A minibinder along the strands of a Halomonas outer membrane protein

A tryptophan ends the target chain, its broad ring sitting at the tip of a strand rich in threonine and leucine. The target is a salt-induced outer membrane protein from Halomonas, possibly just one domain of it, and the binder was a 73-residue miniprotein.

Target: MRNVTRDGDTSAEQYLLSGRERYDFDGPHYLFGFARWEKDRFSGYDQQSTAIGGYGRDIIDGERHQLSLEAGPGYRHDRIDNEENRGLGVIYSALDYRWALSQFASLRQEMSVESTDENTTSRSLSSLTARLNSRLSLRLSHEAKHNSNPPETAVANTDHTTNVTLLYTW

Starting binder: SPPWEREVFLQPNGLPPVDLTAPENRIELTFSITIRQRGDNVIITIVDAVTIVERDEDGRVRVRIRERIVIFQ

Predicted starting complex, target first:
């Protein structure tokens, strides 16, 4: 299978591109790998690249509830203000919980930790998705992202993002 | 069970992620309000966007995004 990625026609100030593969084996066990490239001018980083691979397990695999835990090593490279930056080893762990509230609504909780010798990034993302009709969905989410050693331009260690999105698919 | 699952996402400027591995051509209309807080700084971003996802016969995907963004600080 071939992965193909394209940018839009906009002059966007931030982008995230990510890819993930997962291989299931022997009941609830899986291997995973993902790569993530980020450009976010508000973060103080020109570019962040992360690649992680490891092992995970489905702890709950029911009809209404799913929970998985995963962990593994990786590599992260940050670029700040055109200065030379080095790559760092990363230890990653995460959970992903999904709850089908009804056939039209679901809740998802994601949490992760990415730790290097220089910084530990912790994320919590809570989201609620509701299908309002065959073409229209509503999503509400809140993300808390904490960096133990943020860039010099950061005014605080924790970044909160609350989002409300209406999505119509044609 | 299938041994491999693959997902690829592109997420521009305050929009929901676009799944580049989904098989269908589609047009997505997005209205999004985002509140970002860092210390005493608060940024409110409102995005109105049209995203067009098209696939050719070879499985190549093209994503076009036309958006309007309003930012309050």
């Amino acid at each position: 299978m071939r992965n193909v990625t394209r940018d839009g026609d906009t002059s966007a100030e931030q982008y995230l591109l990510s890819g993930r593969e997962r291989y299931d084996f022997d009941g609830p066990h899986y291997l995973f790998g993902f790569a993530r490239w980020e450009k976010d001018r508000f973060s103080g980083y020109d570019q962040q690249s992360t690649a992680i691979g490891g092992y995970g397990r489905d702890i709950i695999d029911g009809e209404r509830h799913q929970l998985s835990l995963e962990a593994g090593p990786g590599y992260r490279h940050d670029r700040i203000d055109n200065e030379e930056n080095r790559g760092l080893g990363v230890i990653y762990s995460a959970l992903d919980y999904r709850w089908a509230l009804s056939q039209f609504a679901s809740l998802r909780q994601e949490m992760s930790v990415e730790s290097t010798d220089e910084n530990t990034t912790s994320r919590s993302l809570s989201s609620l998705t509701a299908r309002l009709n065959s073409r229209l969905s509503l999503r509400l989410s809140h993300e808390a992202k904490h960096n133990s050693n943020p860039p010099e331009t950061a005014v605080a260690n924790t970044d909160h993002t609350t989002n409300v999105t209406l999505l119509y698919t044609w | 069970s299938p041994p491999w699952e693959r997902e690829v996402f592109l997420q521009p400027n305050g929009l929901p992620p676009v799944d580049l591995t989904a098989p269908e051509n589609r047009i997505e209309l997005t209205f999004s309000i985002t509140i970002r807080q860092r210390g005493d700084n608060v940024i409110i971003t409102i995005v109105d966007a049209v995203t067009i996802v098209e696939r050719d016969e070879d499985g190549r995907v093209r994503v076009r995004i036309r958006e309007r963004i309003v930012i309050f600080q």

The structures and effects on binding described here are plausible estimates from a prediction model, and none was measured.

The starting binder paired backbone to backbone with two stretches of the target. Its first strand and the adjoining loops followed target Q14 to D24, while its second strand followed target H160 to W170, with binder I27 and L29 against that terminal tryptophan. Each mutant was compared with the parent sequence, meaning the best design up to that point.

The mutant carrying E5Y and F9Y ranked about the same as the parent sequence. On the binder's first strand, Y5 removed a negative charge near target D24 and leaned against target R22. Both tyrosines kept the old backbone hydrogen bonds, to target R22 and S18, which may have mattered more than the side chains.

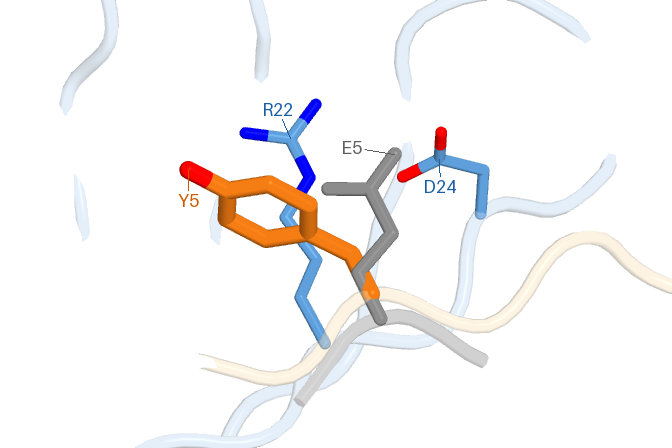
E5Y beside target R22 and D24, with the old side chain gray, the new one orange and target residues blue. Dashes in these pictures mark polar contacts in a single prediction; only those that persist from model to model count as bonds in the text.

R36Y, on the second strand, was computed to be neutral. The arginine had formed salt bridges with target D40 and D159, whereas the tyrosine lay against D159 and hydrogen bonded to it. Binder L29 also lost touch with target W170. A positive charge suits these aspartates but was apparently dispensable.

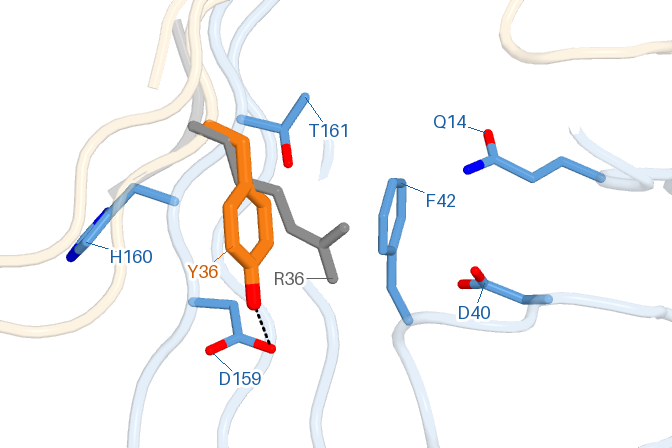
R36Y among target D40, F42 and D159.

Q11Y with P12V scored level with the parent sequence. Y11 kept the glutamine's backbone bond and side-chain contact with target L16 and also reached target Q14. Binder P12 had only grazed the target, while V12 rested against target R6 and Y15. The loss of binder R26's contact with target T169 may have offset this closer fit.

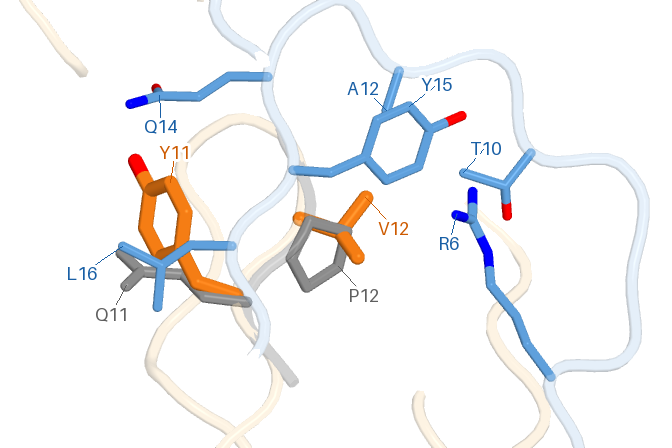
Q11Y and P12V near target R6, Q14, Y15 and L16.

L10H together with Q11E was predicted to bind about as well as the parent sequence. H10 met target L17, where the leucine had made only glancing contacts, and E11 held target L16 as the glutamine had. Small gains elsewhere came with losses, including the backbone bond from binder N13 to target Q14.

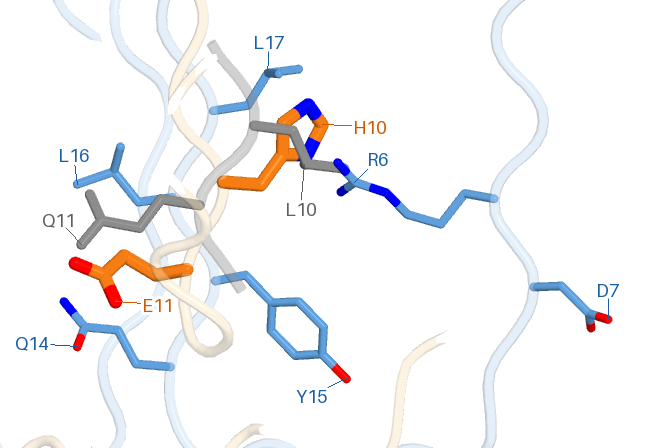
L10H and Q11E alongside target Y15, L16 and L17.

The mutant with P12Y and I69R ranked better and became the parent sequence. Where the proline had only brushed target Q14 and Y15, the tyrosine settled against target E13 and Y15. On the binder's fourth strand, I69 had made no lasting contact, but R69 reached target T10. Both longer side chains plausibly extended the interface around this target loop, though neither mutation was tested alone.

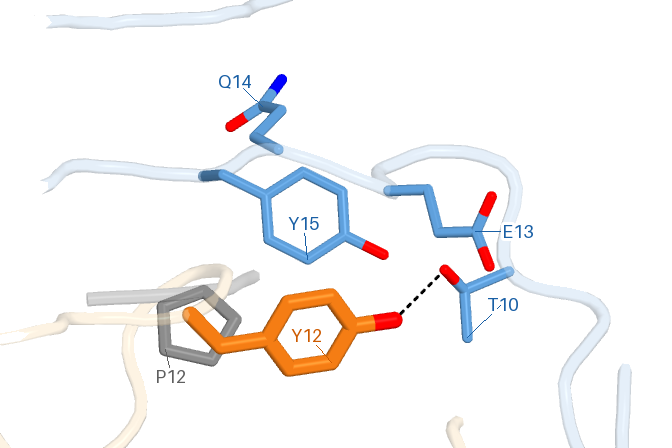
P12Y with target T10, E13, Q14 and Y15.

By the model, E7K with E28R left the binder no more or less likely to bind. K7 retained the backbone bond to target R20, and R28, on the second strand, lay against target L167 as the glutamate had. Neither contact depends on the charged tip of the side chain, which may explain why both reversals were tolerated.

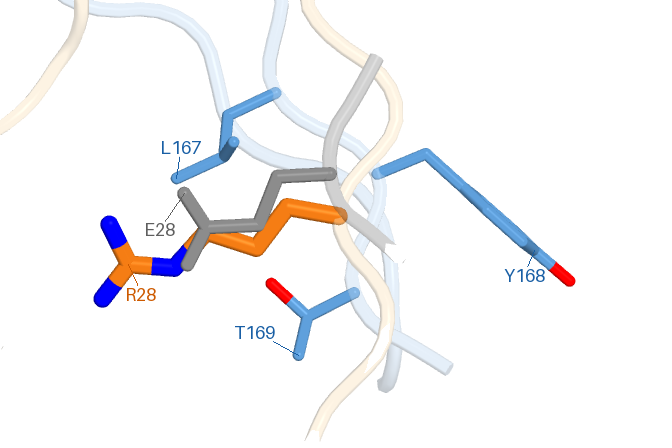
E28R next to target L167, Y168 and T169.

F9L plus F31Y ranked alongside the parent sequence. These binder positions, one on each pairing strand, made backbone hydrogen bonds to target S18 and L166 both before and after. With no side-chain contact at stake, there was probably little for the target to distinguish.

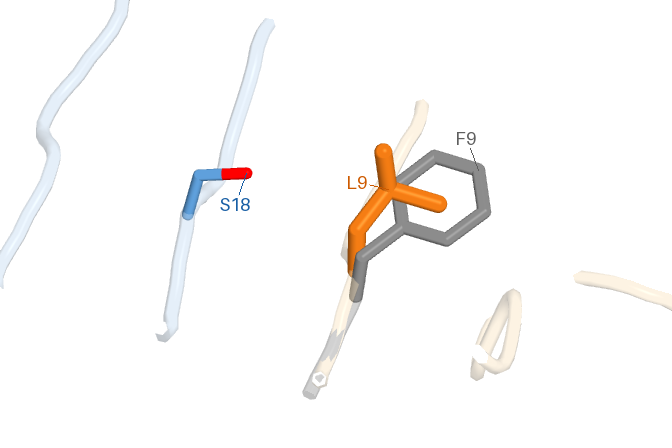
F9L opposite target S18.

Y12Q combined with I71K made no appreciable difference to the score. Q12 still touched target Y15 but let go of target E13. On the fourth strand, K71 formed a salt bridge with E13 and a hydrogen bond to the backbone of target S11, where the isoleucine had been almost out of reach of the target. Binder S32 lost its bonds to target N163 and T165. The lysine may have compensated for these losses, or the ring at position 12 may not have been essential.

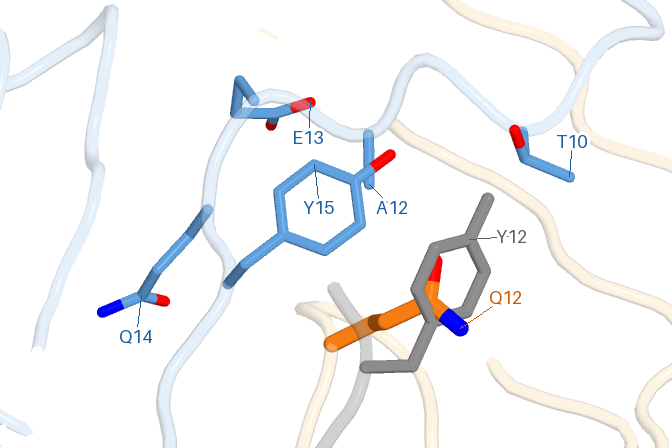
Y12Q near target A12, E13 and Y15.

The pair Q11F and N13V was computed to be neither favorable nor unfavorable. F11 stayed paired with target L16 and spread onto target Q14. In the following binder loop, V13 kept the backbone bond to Q14 and traded the asparagine's contact with target A12 for one with Q14. Binder S32 again lost its hydrogen bonds, and the extra nonpolar surface brought no net benefit.

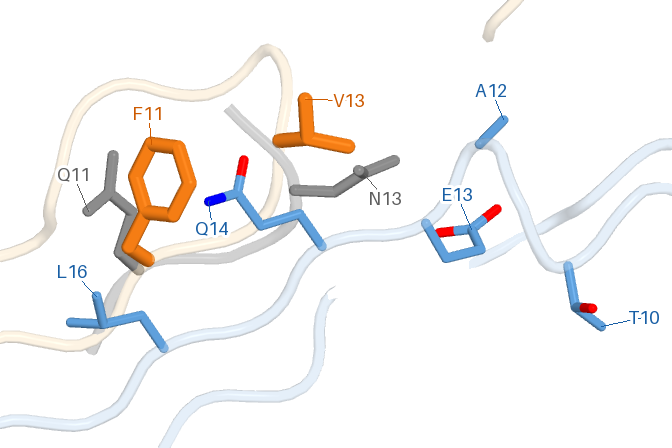
Q11F and N13V beside target A12, Q14 and L16.

N41L with V70Y scored about even with the parent sequence. On the binder's third strand, N41 had just skimmed target V155, whereas L41 found target F42. Leucine is a natural partner for that ring, so the contacts do not explain the flat result. Binder position 70 had no persistent contact as either valine or tyrosine.

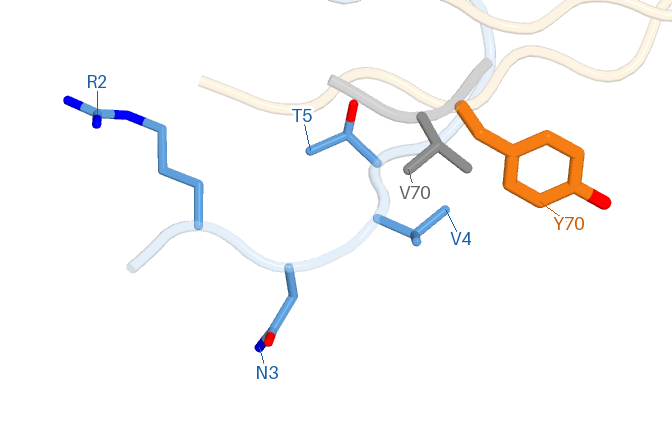
V70Y shown with target R2, N3, V4 and T5.

L29P was predicted to leave binding essentially unchanged. The proline kept the leucine's contact with target Y168 and a backbone bond to it, necessarily through its carbonyl, since proline has no amide hydrogen. Nearby, binder I27 lost its backbone bond to target W170, while binder T30 gained contacts with target T165 and L167. Proline usually disturbs a strand, but here the gains and losses seem to have balanced.

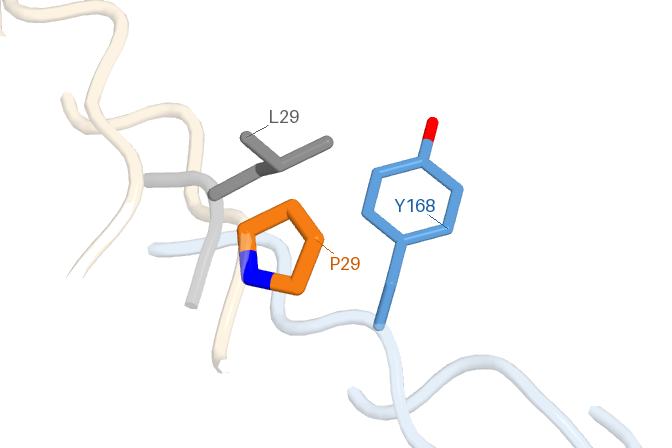
L29P against target Y168.

E5K and E7Y together ranked no differently from the parent sequence. K5 turned the like-charge approach to target D24 into a salt bridge, and the backbone bonds from binder positions 5 and 7 to target R22 and R20 persisted. The better charge match went unrewarded, perhaps because an exposed ion pair gains little over contact with water.

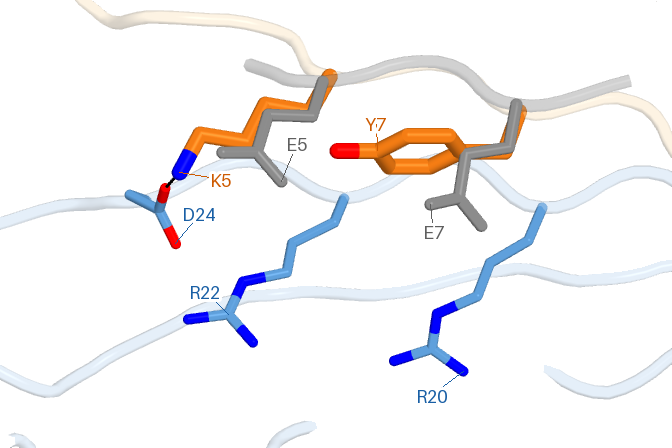
E5K and E7Y across from target R20, R22 and D24.

I35R was predicted to bind better, and this mutant became the parent sequence. Binder I35 had paired with the backbone of target T162, but R35 paired with target H160, and the whole second strand slid by two residues. Binder I27 moved from target W170 to Y168, L29 moved from Y168 to L166, and N25 took over the pairing with W170. New contacts joined binder G14 to target Q14, binder P16 to target N163 and binder E24 to target T169.

The mutation came alone, so it can take the credit, but the arginine made no evident side-chain contact of its own. The likely explanation is that it favored a register in which the binder followed more of the target strand.

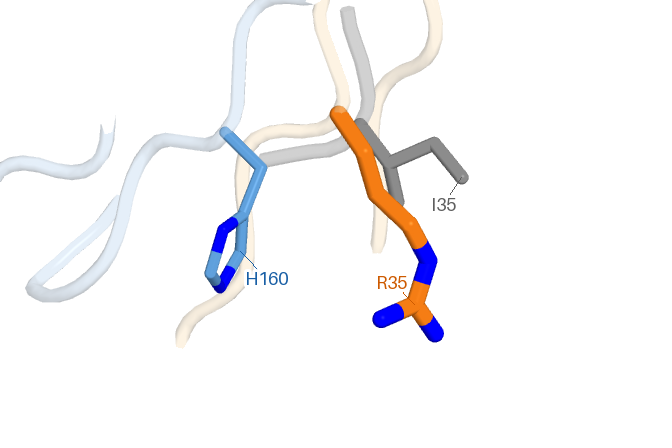
I35R at target H160, with the earlier binder superposed on the mutant's pose.

E5R with Q73R was, by the model, about as likely to bind as the parent sequence. R5 kept its backbone bond and formed a salt bridge with target D24, but also lay against the like charge of target R22. At the binder's end, R73 only grazed target R2 and N3, where the glutamine had made no stable contact. As with tyrosine and lysine, replacing binder E5 brought no evident gain.

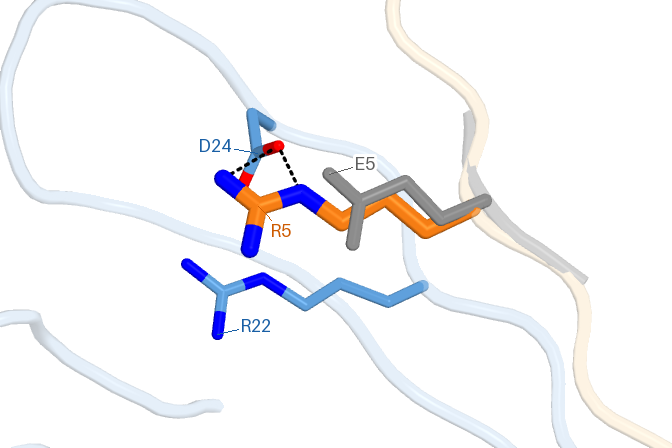
E5R with target R22 and D24.

W4H, at the start of the first strand, scored on a par with the parent sequence. The tryptophan had rested on target Y23, whereas the histidine hydrogen bonded to target E21, and binder P3 lost its own contact with Y23. A polar interaction could apparently stand in for the aromatic one.

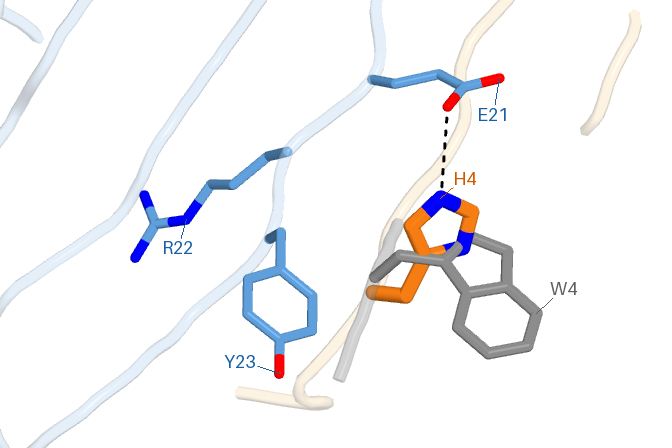
W4H near target E21, R22 and Y23.

L29V with R69Q was computed to be neutral. V29 kept the backbone bond to target L166, but the shorter side chain no longer lay against it. In this pose binder R69 had made a salt bridge with target E13 and a hydrogen bond to the backbone of target S11, and Q69 only brushed that region. Binder T34 gained a contact with target T161. Neither original side chain seemed essential in this register.

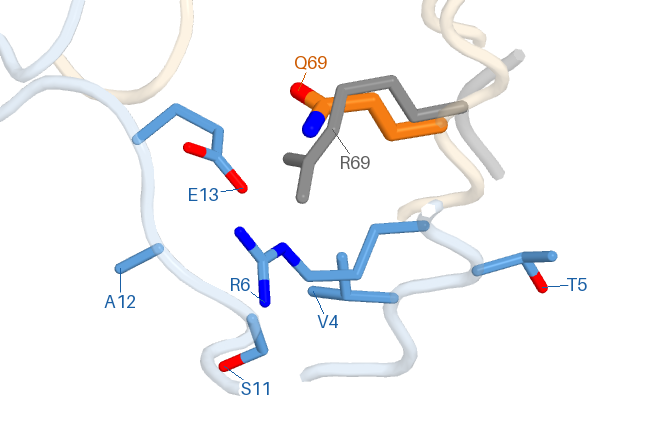
R69Q near target T5, S11 and E13.

E67Q ranked about equal to the parent sequence. This fourth-strand position exchanged a faint contact with target D7 for one with target T5, and binder G14 lost its hydrogen bond to target Q14. The charge was probably too peripheral to count.

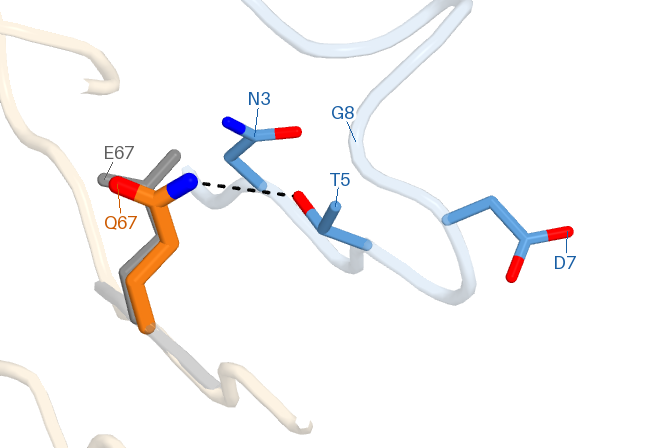
E67Q near target T5 and D7.

The best design overall was the I35R mutant, which also carried P12Y and I69R. It ranked far better than the starting binder, and its interface was predicted with confidence.

Final binder: SPPWEREVFLQYNGLPPVDLTAPENRIELTFSITRRQRGDNVIITIVDAVTIVERDEDGRVRVRIRERRVIFQ

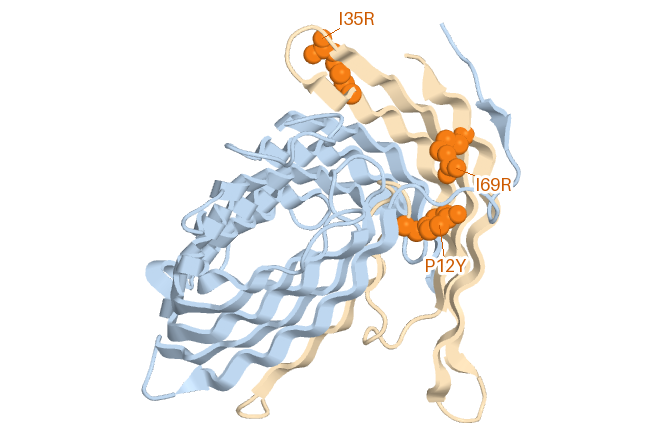
The final complex, with the target pale blue, the binder pale orange and the side chains that differ from the start as orange spheres.

The predictions favor a binder that pairs with both target strands through its backbone. Binder positions 5, 7, 9, 11 and 13 follow target R22 to Q14 and tolerated varied side chains. The odd positions from 25 to 37 follow target W170 to N157, in the register that appeared with arginine in place of isoleucine at 35. Along that stretch, the favored design covers target W170 with binder N25, I27 and E54, and offers the hydroxyls of binder T30, S32 and T34 to target T165, N163 and T161. Binder R36, R38 and I43 lay their long or nonpolar side chains over target F42, V155 and A156.

Near target E13 and Y15, the predictions favor tyrosine at binder position 12 together with arginine at 69, although each could be replaced by glutamine in a double mutant without apparent cost. No mutant ranked clearly worse, so the things to avoid are those that went unrewarded: tuning charge opposite target D24, swapping side chains where only the backbone engages, and adding isolated contacts at the rim.